# Fitting a minibinder to Cu-Zn superoxide dismutase

An arginine stands out on this face of Cu-Zn superoxide dismutase, a long, positively charged side chain set between two prolines in a loop. Around it lie small polar residues, several acidic groups and a phenylalanine. This patch was the target for a 67-residue minibinder that met it with two helices.

Target sequence: MVKAVAVLRGDAKVGGTVVFEQESESAPTTITWDITGNDANAKRGFHIHTFGDNTNGCTSAGPHFNPHGKTHGAPTDEARHVGDLGNLETDGQGNAKGSVKDEHVKLIGPHSVIGRTVVIHAGTDDLGKGDNEESLKTGNAGPRPACGVIGISS

Starting binder: QRMSRKQVLRRYAKAEDWFDDQLEGLMAEFAAASGGEQRAVLRRIQALFRRFERVSRRYYRLWRAAA

Modelled complex:
């Protein structure tokens, strides 16, 4: 069992936590989020980015974590970045709270996401189905109001 | 003069595509370089990040204003 946590900060209103738990390298990773301060009744892009470097806000985290050289997609697509976690849906108060089991995100092994950055985006991820080339790179999810480095947790 | 949120995100996407292309090129140069040349390429990567942070903050302000 490995546990990791990202505390998302940036814009004064958007923030929260993302918890990762994995039993073994072959097991899916359980990802649990509790994020507040977004617009109500919205969908917001939610991705793991390559670098745990927040020295230039959330942009220094770089591109989506993509160790296998795939194009951007939905979490359920075969062609996706490891970091492609789709959209979080916010409730009537602008809160997103939920959990998912993901087969691609790992805490254990050579492609561990520990030390990388979780980003919540200002816009909606089009899941690779947009009308421009950027759709297959970022999902057109927009700016990065909040992010946090994924650290080993107790 | 005032853009919609959709228009702001479309322009941001083009700026981000440019940034991603520049970063990809610089990372390839870094992987191919050695010694002092690698340090020079790293400084260019850091400058690229600083530039895009300013761009990203501007687009985020525009996106918020377009509410």
């Amino acid at each position: 069992m490995v546990k990791a946590v990202a505390v998302l900060r940036g814009d004064a209103k958007v923030g929260g936590t993302v918890v990762f738990e994995q039993e073994s390298e072959s097991a899916p990773t359980t990802i649990t989020w509790d994020i507040t301060g977004n617009d109500a009744n919205a969908k917001r892009g939610f991705h793991i980015h390559t670098f745990g470097d927040n020295t230039n806000g959330c942009t220094s985290a770089g591109p989506h974590f993509n160790p296998h050289g795939k194009t951007h997609g939905a979490p359920t697509d075969e062609a996706r970045h490891v970091g492609d976690l789709g959209n979080l849906e916010t409730d009537g108060q602008g809160n997103a709270k939920g959990s998912v089991k993901d087969e691609h995100v790992k805490l254990i092994g050579p492609h561990s996401v520990i030390g990388r950055t979780v980003v919540i985006h200002a816009g909606t991820d089009d899941l690779g189905k947009g009308d421009n080339e950027e759709s297959l790179k970022t999902g057109n999810a927009g700016p990065r109001p909040a992010c946090g480095v994924i650290g080993i947790s107790s | 003069q005032r853009m919609s949120r959709k228009q702001v995100l479309r322009r941001y996407a083009k700026a981000e595509d440019w940034f991603d292309d520049q970063l990809e090129g610089l990372m390839a140069e870094f992987a191919a370089a050695s010694g002092g040349e690698q340090r020079a390429v790293l400084r260019r990567i850091q400058a690229l990040f600083r530039r895009f942070e300013r761009v990203s903050r501007r687009y985020y302000r525009l996106w918020r204003a377009a509410a």

Each variant carried one or two edits to the binder and was compared with the parent, meaning the best design so far. All structures and outcomes here were computed from predictions of the interface, and none was measured.

## 1. Tyr12 to Ile

The Tyr12 to Ile variant showed far poorer predicted binding. In the parent, this tyrosine on the first helix lay against the target's Gly142 and Pro143. With isoleucine, the binder could not be placed reliably. A flat ring probably suited that glycine and proline surface better than a shorter, branched side chain.

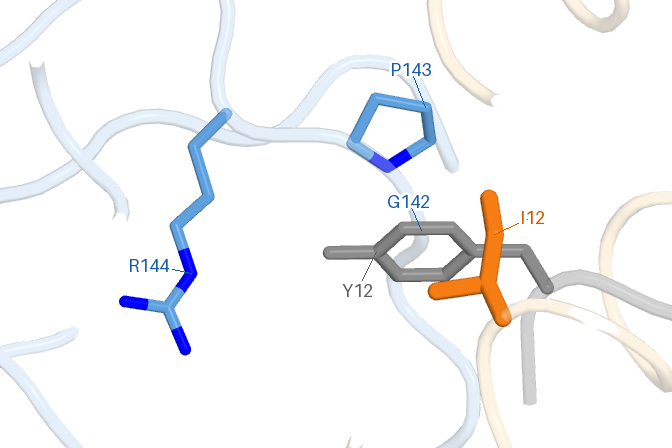
Tyr12 to Ile, with the old side chain in gray, the new one in orange, and target residues Gly142, Pro143 and Arg144 in blue. In every panel, a dashed line is a polar contact in that particular model; only those that persist from model to model count as bonds in the text.

## 2. Glu16 to Ser and Tyr60 to Glu

Glu16 to Ser with Tyr60 to Glu gave what was predicted to be a far poorer binder than the parent. Glu16, on the first helix, had touched the target's Thr138 and formed a salt bridge with its Arg144. Tyr60, on the second, had covered the target's Ala122, Pro143 and Pro145. No dependable binding arrangement remained, and either loss could have been responsible.

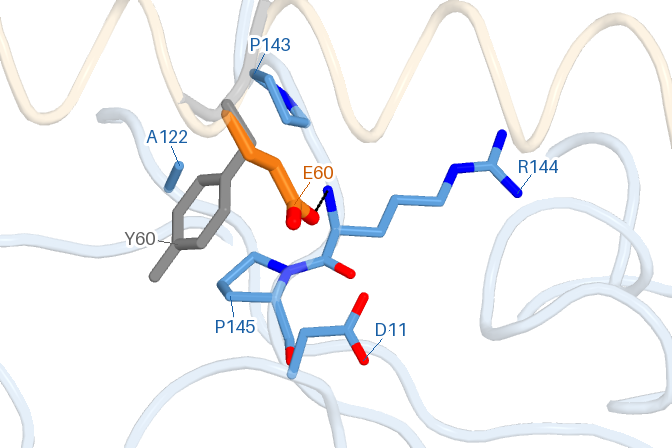
Tyr60 to Glu beside target residues Ala122, Pro143 and Pro145.

## 3. Glu53 to Asn

Glu53 to Asn was worth a look, because it improved modelled binding. Both side chains reached from the second helix to the target's Asn56, so the contacts alone did not explain the gain. A neutral amide may have been easier to accommodate than a charge with no partner. The edit was carried forward.

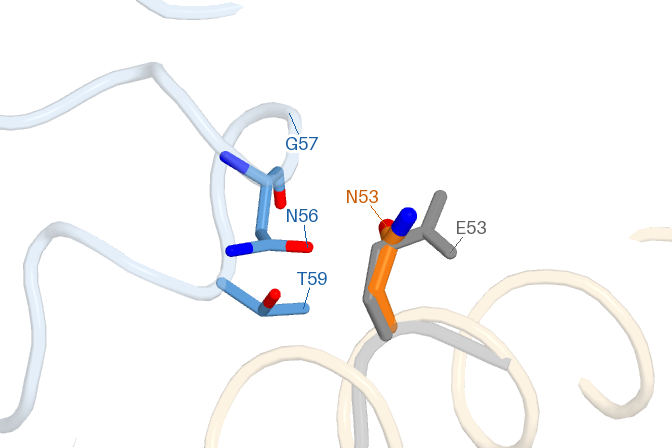
Glu53 to Asn near target residues Asn56, Gly57 and Thr59.

## 4. Arg10 to Lys and Tyr60 to Val

Carrying Arg10 to Lys and Tyr60 to Val, the binder was expected to be much weaker than the parent. Arg10, on the first helix, had paired with the target's Asp131, while Tyr60 had rested on a cluster of target alanines and prolines. The variant's placement was uncertain. Lysine kept the charge whereas valine gave up a broad ring, making position 60 the likelier cause, though the edits were not tested apart.

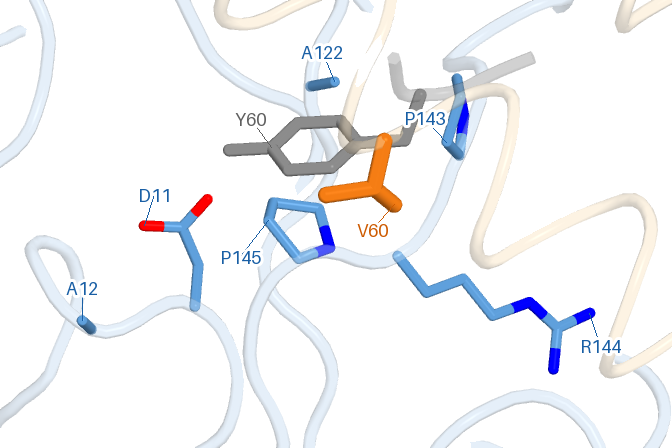
Tyr60 to Val among target residues Ala12, Ala122, Pro143 and Pro145.

## 5. Arg5 to Trp

The Arg5 to Trp variant showed much poorer computed binding. Near the start of the first helix, Arg5 had made a salt bridge with the target's Asp39, despite lying close to the target's positive Arg44. Tryptophan found no lasting contact. The binder's Trp63 newly touched the target's Gly123, but that apparently did not make up for the lost charge pair.

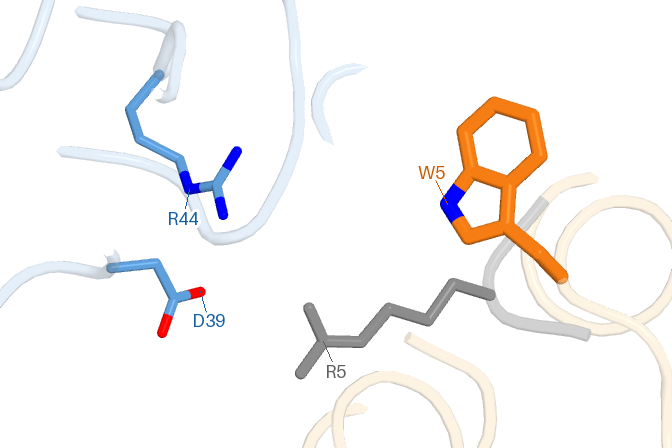
Arg5 to Trp with target residues Asp39 and Arg44.

## 6. Glu16 to Leu

Glu16 to Leu made for a far poorer binder in the prediction. The salt bridge to the target's Arg144 disappeared, and leucine only grazed the target's Thr59. The binder shifted, bringing its Phe19 onto that threonine and its Asp20 onto the target's Gly62 and Pro63, while its Arg5 and Arg10 lost their salt bridges. This suggested that Glu16 helped hold the whole binder in position.

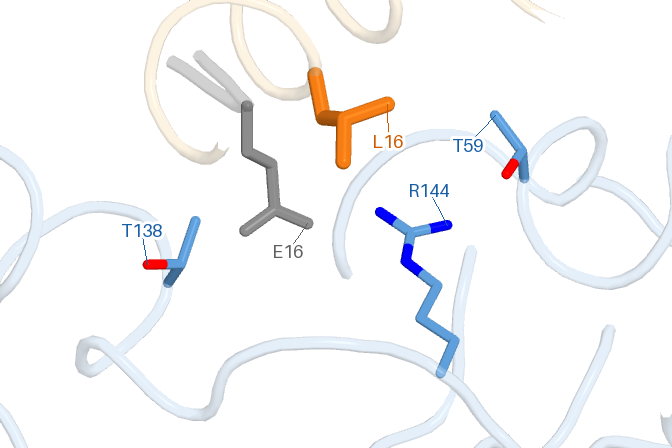
Glu16 to Leu beside target residues Thr59, Thr138 and Arg144.

## 7. Asp21 to Tyr

Asp21 to Tyr was worth a look, because it left predicted binding about where it was. This first-helix aspartate had paired with the target's Lys137 in the starting design, but it had no consistent contact in the current parent. Neither did tyrosine, which probably explained the indifference. The parent was retained.

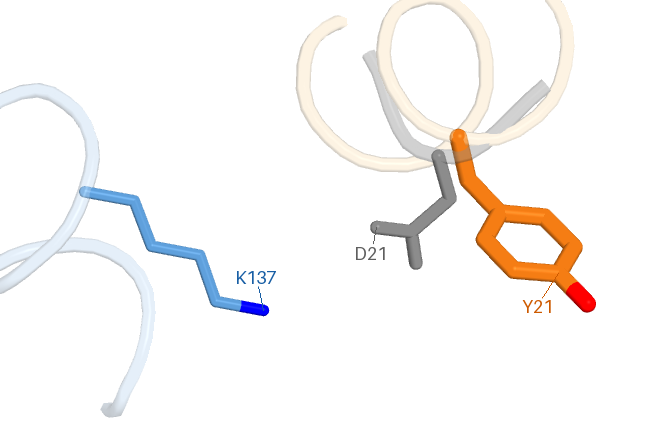
Asp21 to Tyr with the target's Lys137.

## 8. Asn53 to His and Trp63 to Phe

With Asn53 to His and Trp63 to Phe, the binder was predicted to be weaker than the parent. Histidine stayed against the target's Asn56 and added a hydrogen bond to its backbone. Near the end of the second helix, phenylalanine kept tryptophan's contact with the target's Ala122 but lost the one with its Arg44. Either edit might have caused the decline, and the extra hydrogen bond did not prevent it.

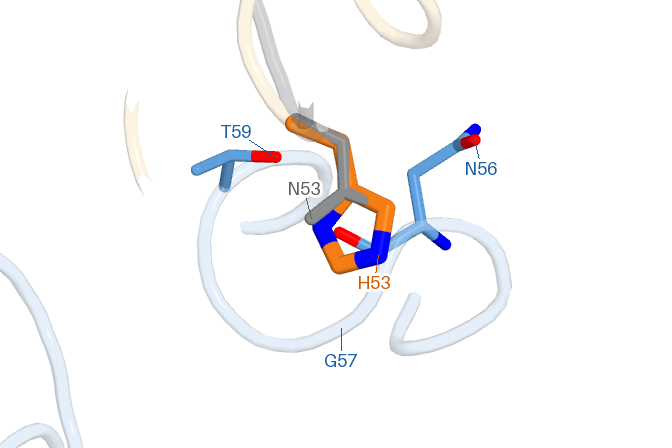
Asn53 to His near target residues Asn56, Gly57 and Thr59.

## 9. Glu16 to Tyr and Ser56 to Val

The variant with Glu16 to Tyr and Ser56 to Val showed far poorer modelled binding. Tyrosine removed the acid that had paired with the target's Arg144. Valine replaced a second-helix serine that had only brushed the target's Thr59, Pro143 and Arg144. No trustworthy pose emerged. Losing Glu16 was a plausible cause, but valine may have contributed.

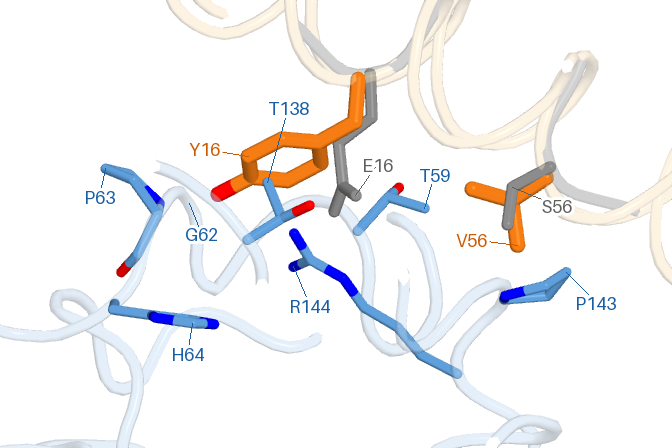
Glu16 to Tyr and Ser56 to Val, laid onto the parent's pose, near target residues Thr59, Thr138, Pro143 and Arg144.

## 10. Gln46 to His and Phe49 to Thr

Gln46 to His with Phe49 to Thr yielded a poorer predicted binder than the parent. Both sat on the second helix, where position 46 skimmed the target's Asn56 before and after. Phe49 had lain across the target's Phe51, Asn56, Thr59 and Ser60, and threonine kept all but Phe51. The smaller side chain probably cost some packing, although the binder's Asn53 gained a hydrogen bond to the target's Thr59. An effect of histidine could not be excluded.

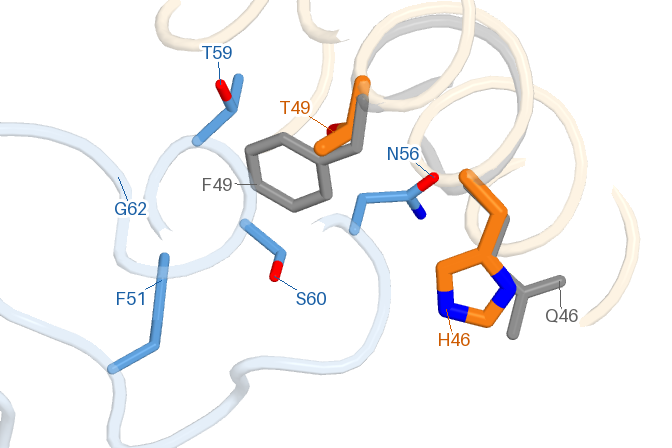
Phe49 to Thr and Gln46 to His with target residues Phe51, Asn56, Thr59 and Ser60.

## 11. Phe49 to Tyr

Phe49 to Tyr was worth a look, because it sharply impaired computed binding. Tyrosine kept contact with the target's Thr59 and Ser60 but lost its Phe51 and Asn56. Elsewhere, the binder's Arg10 lost its salt bridge, and its Glu16 and Asp20 came close to the target's similarly charged Glu134. In this parent, accommodating the added hydroxyl seemed to disturb the wider interface.

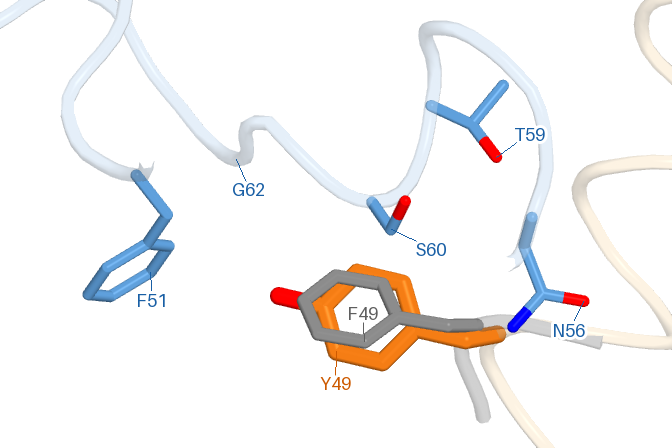
Phe49 to Tyr beside target residues Phe51, Asn56, Thr59 and Ser60.

## 12. Asp17 to Val

Carrying Asp17 to Val, the binder was expected to be stronger than the parent. This first-helix aspartate had formed a salt bridge with the target's Lys137, but it also sat near the target's negative Glu134. Valine nestled against both, suggesting that packing and relief from repulsion outweighed the lost bridge. The binder's Arg10, Asp20 and Phe52 also gained contacts with the target's Asn132, Pro63 and Arg144, respectively. This variant became the parent.

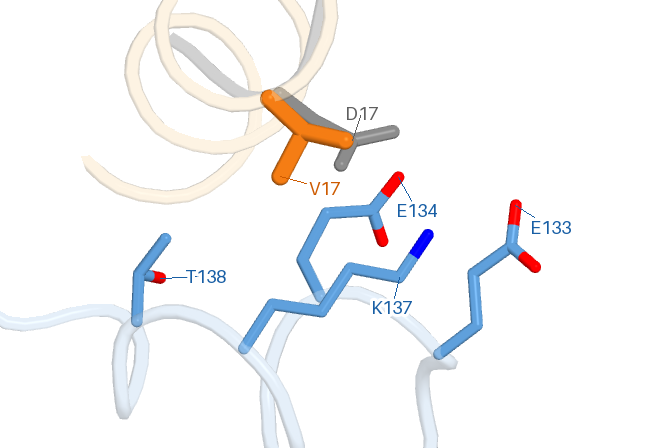
Asp17 to Val with target residues Glu133, Glu134, Lys137 and Thr138.

## 13. Phe49 to Ser and Arg57 to Asn

The variant with Phe49 to Ser and Arg57 to Asn showed much poorer predicted binding. Serine scarcely reached the target's Asn56 and Thr59, where the ring had rested. Further along the second helix, asparagine gave up Arg57's salt bridge to the target's Asp11. The binder's Phe52 also left the target's Arg144, while its Leu23 met the target's Phe51. Both edits removed contacts, so their shares of the loss were unclear.

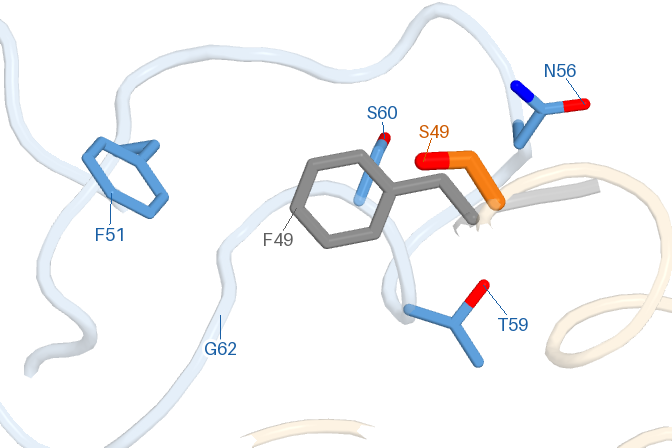
Phe49 to Ser near target residues Phe51, Asn56, Thr59 and Ser60.

## 14. Asn53 to Gln

Asn53 to Gln left the binder on par with the parent in modelled affinity. The longer amide still leaned on the target's Asn56. Since glutamine is close to glutamate in size, this supported the idea that the earlier gain here came from removing charge. Asn53 stayed.

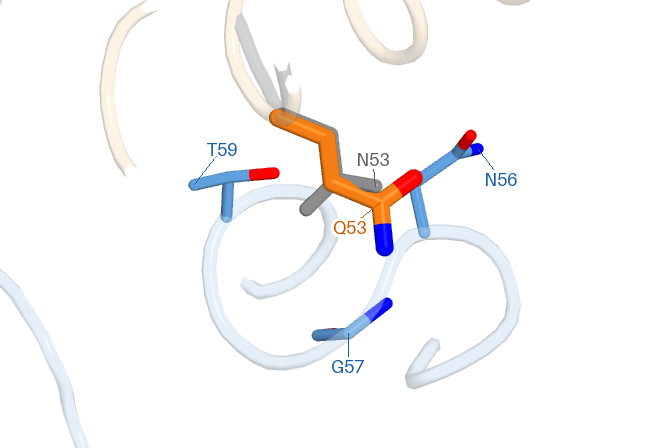
Asn53 to Gln beside target residues Asn56, Gly57 and Thr59.

## 15. Ala13 to Gly and Lys14 to Arg

Ala13 to Gly with Lys14 to Arg was worth a look, because it hardly moved predicted binding. Both first-helix residues had pressed against the target's Glu134, and Ala13 had also met the target's Asn140. Their replacements made only glancing contact with Glu134, so that packing appeared to matter little. Neither edit was kept.

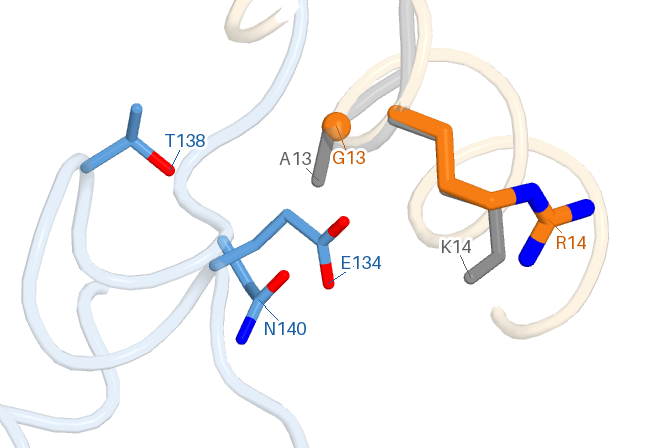
Ala13 to Gly and Lys14 to Arg with target residues Glu134, Thr138 and Asn140.

## 16. Arg5 to Met

With Arg5 to Met, the binder was computed to be weaker than the parent. Like tryptophan, methionine made no persistent contact, and the binder's Met27 also came off the target's Phe51. The binder's Arg64 took over the salt bridge to the target's Asp39, which may have cushioned the loss.

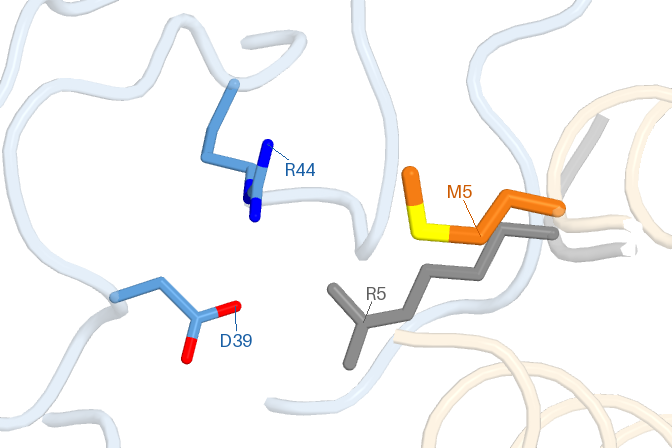
Arg5 to Met near target residues Asp39 and Arg44.

## 17. Ala32 to Gln and Phe49 to Tyr

The variant with Ala32 to Gln and Phe49 to Tyr showed essentially unchanged predicted binding and was not adopted. Position 32, on the first helix, had no regular target contact in either form. Tyrosine preserved the packing against the target's Asn56, Thr59 and Ser60 and added a hydrogen bond to the Ser60 backbone. The binder's Arg64 also paired with the target's Asp39.

The same tyrosine had fared badly in variant 11, but here Phe49 had no contact with the target's Phe51 to lose. Its effect seemed to depend on the surrounding design, which now included Val17 and Gln32.

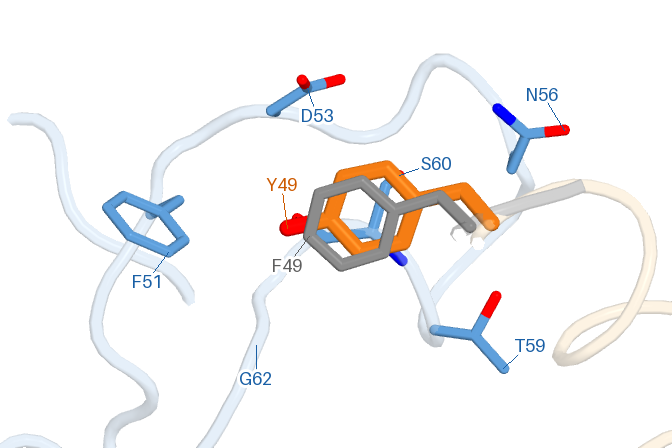
Phe49 to Tyr among target residues Phe51, Asp53, Asn56, Thr59 and Ser60.

## 18. Leu42 to Gln and Ser56 to Asp

Leu42 to Gln with Ser56 to Asp gave a better predicted binder than the parent. On the second helix, neither residue at position 42 engaged the target steadily. At position 56, serine's light touch gave way to aspartate settling against the target's Thr59 and Pro143 and hydrogen bonding to its Arg144 backbone. The binder's Leu9 also reached the target's Gly123. The contacts pointed to aspartate, a good acceptor for a backbone NH, but no variant isolated it. Both edits were kept.

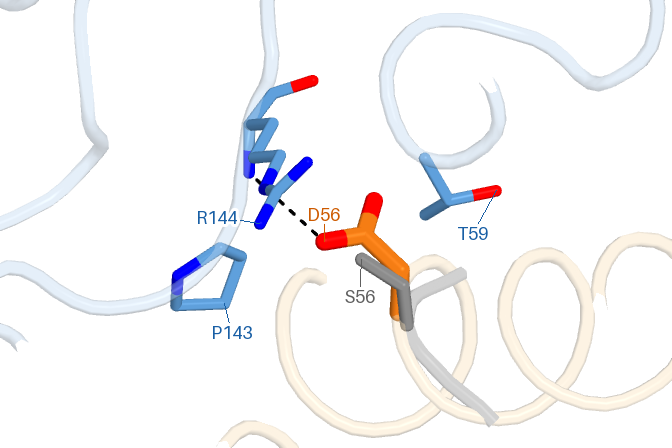
Ser56 to Asp beside target residues Thr59, Pro143 and Arg144.

## The final design

The best design was variant 18, which combined Asp17 to Val, Leu42 to Gln, Glu53 to Asn and Ser56 to Asp. It was predicted to bind far better than the start, and its interface was modelled with confidence.

Final binder: QRMSRKQVLRRYAKAEVWFDDQLEGLMAEFAAASGGEQRAVQRRIQALFRRFNRVDRRYYRLWRAAA

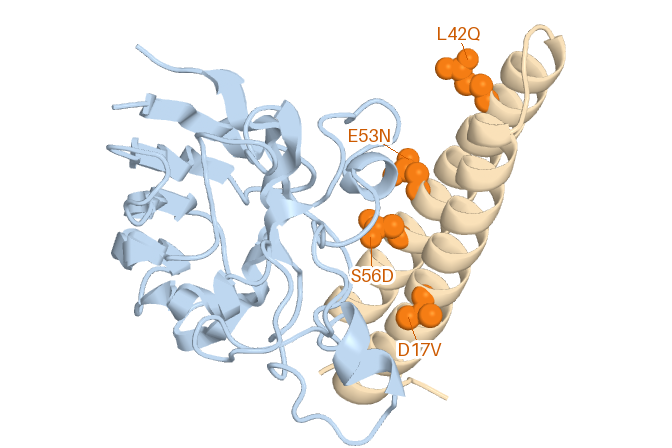
The whole final complex, with the target in pale blue, the binder in pale orange, and side chains that differ from the start as orange spheres.

## What this target wants from a binder

The predictions favored a binder built around the target's Arg144 loop. The binder's Glu16 paired with the arginine's charge, its Phe52 lay against that residue, and its Asp56 and Arg57 bonded to the backbone, with Arg57 also bridging to the target's Asp11. Tyrosine rings at binder positions 12 and 60 covered the neighboring prolines, although the evidence for positions 56, 57 and 60 came only from paired edits.

Further out, the predictions favored a small hydrophobic residue at binder position 17, a neutral amide at 53 and an aromatic ring at 49, where phenylalanine was safer than tyrosine. Arginine at position 5 outperformed both hydrophobic replacements, even though its salt bridge was absent from the final model.

The predictions argued against removing the acid at binder position 16, shrinking the rings at 12, 49 or 60, and placing an acid at 17 or 53. Negative charge appeared to suit this site where it met a positive partner or a backbone NH without an acidic target residue close by.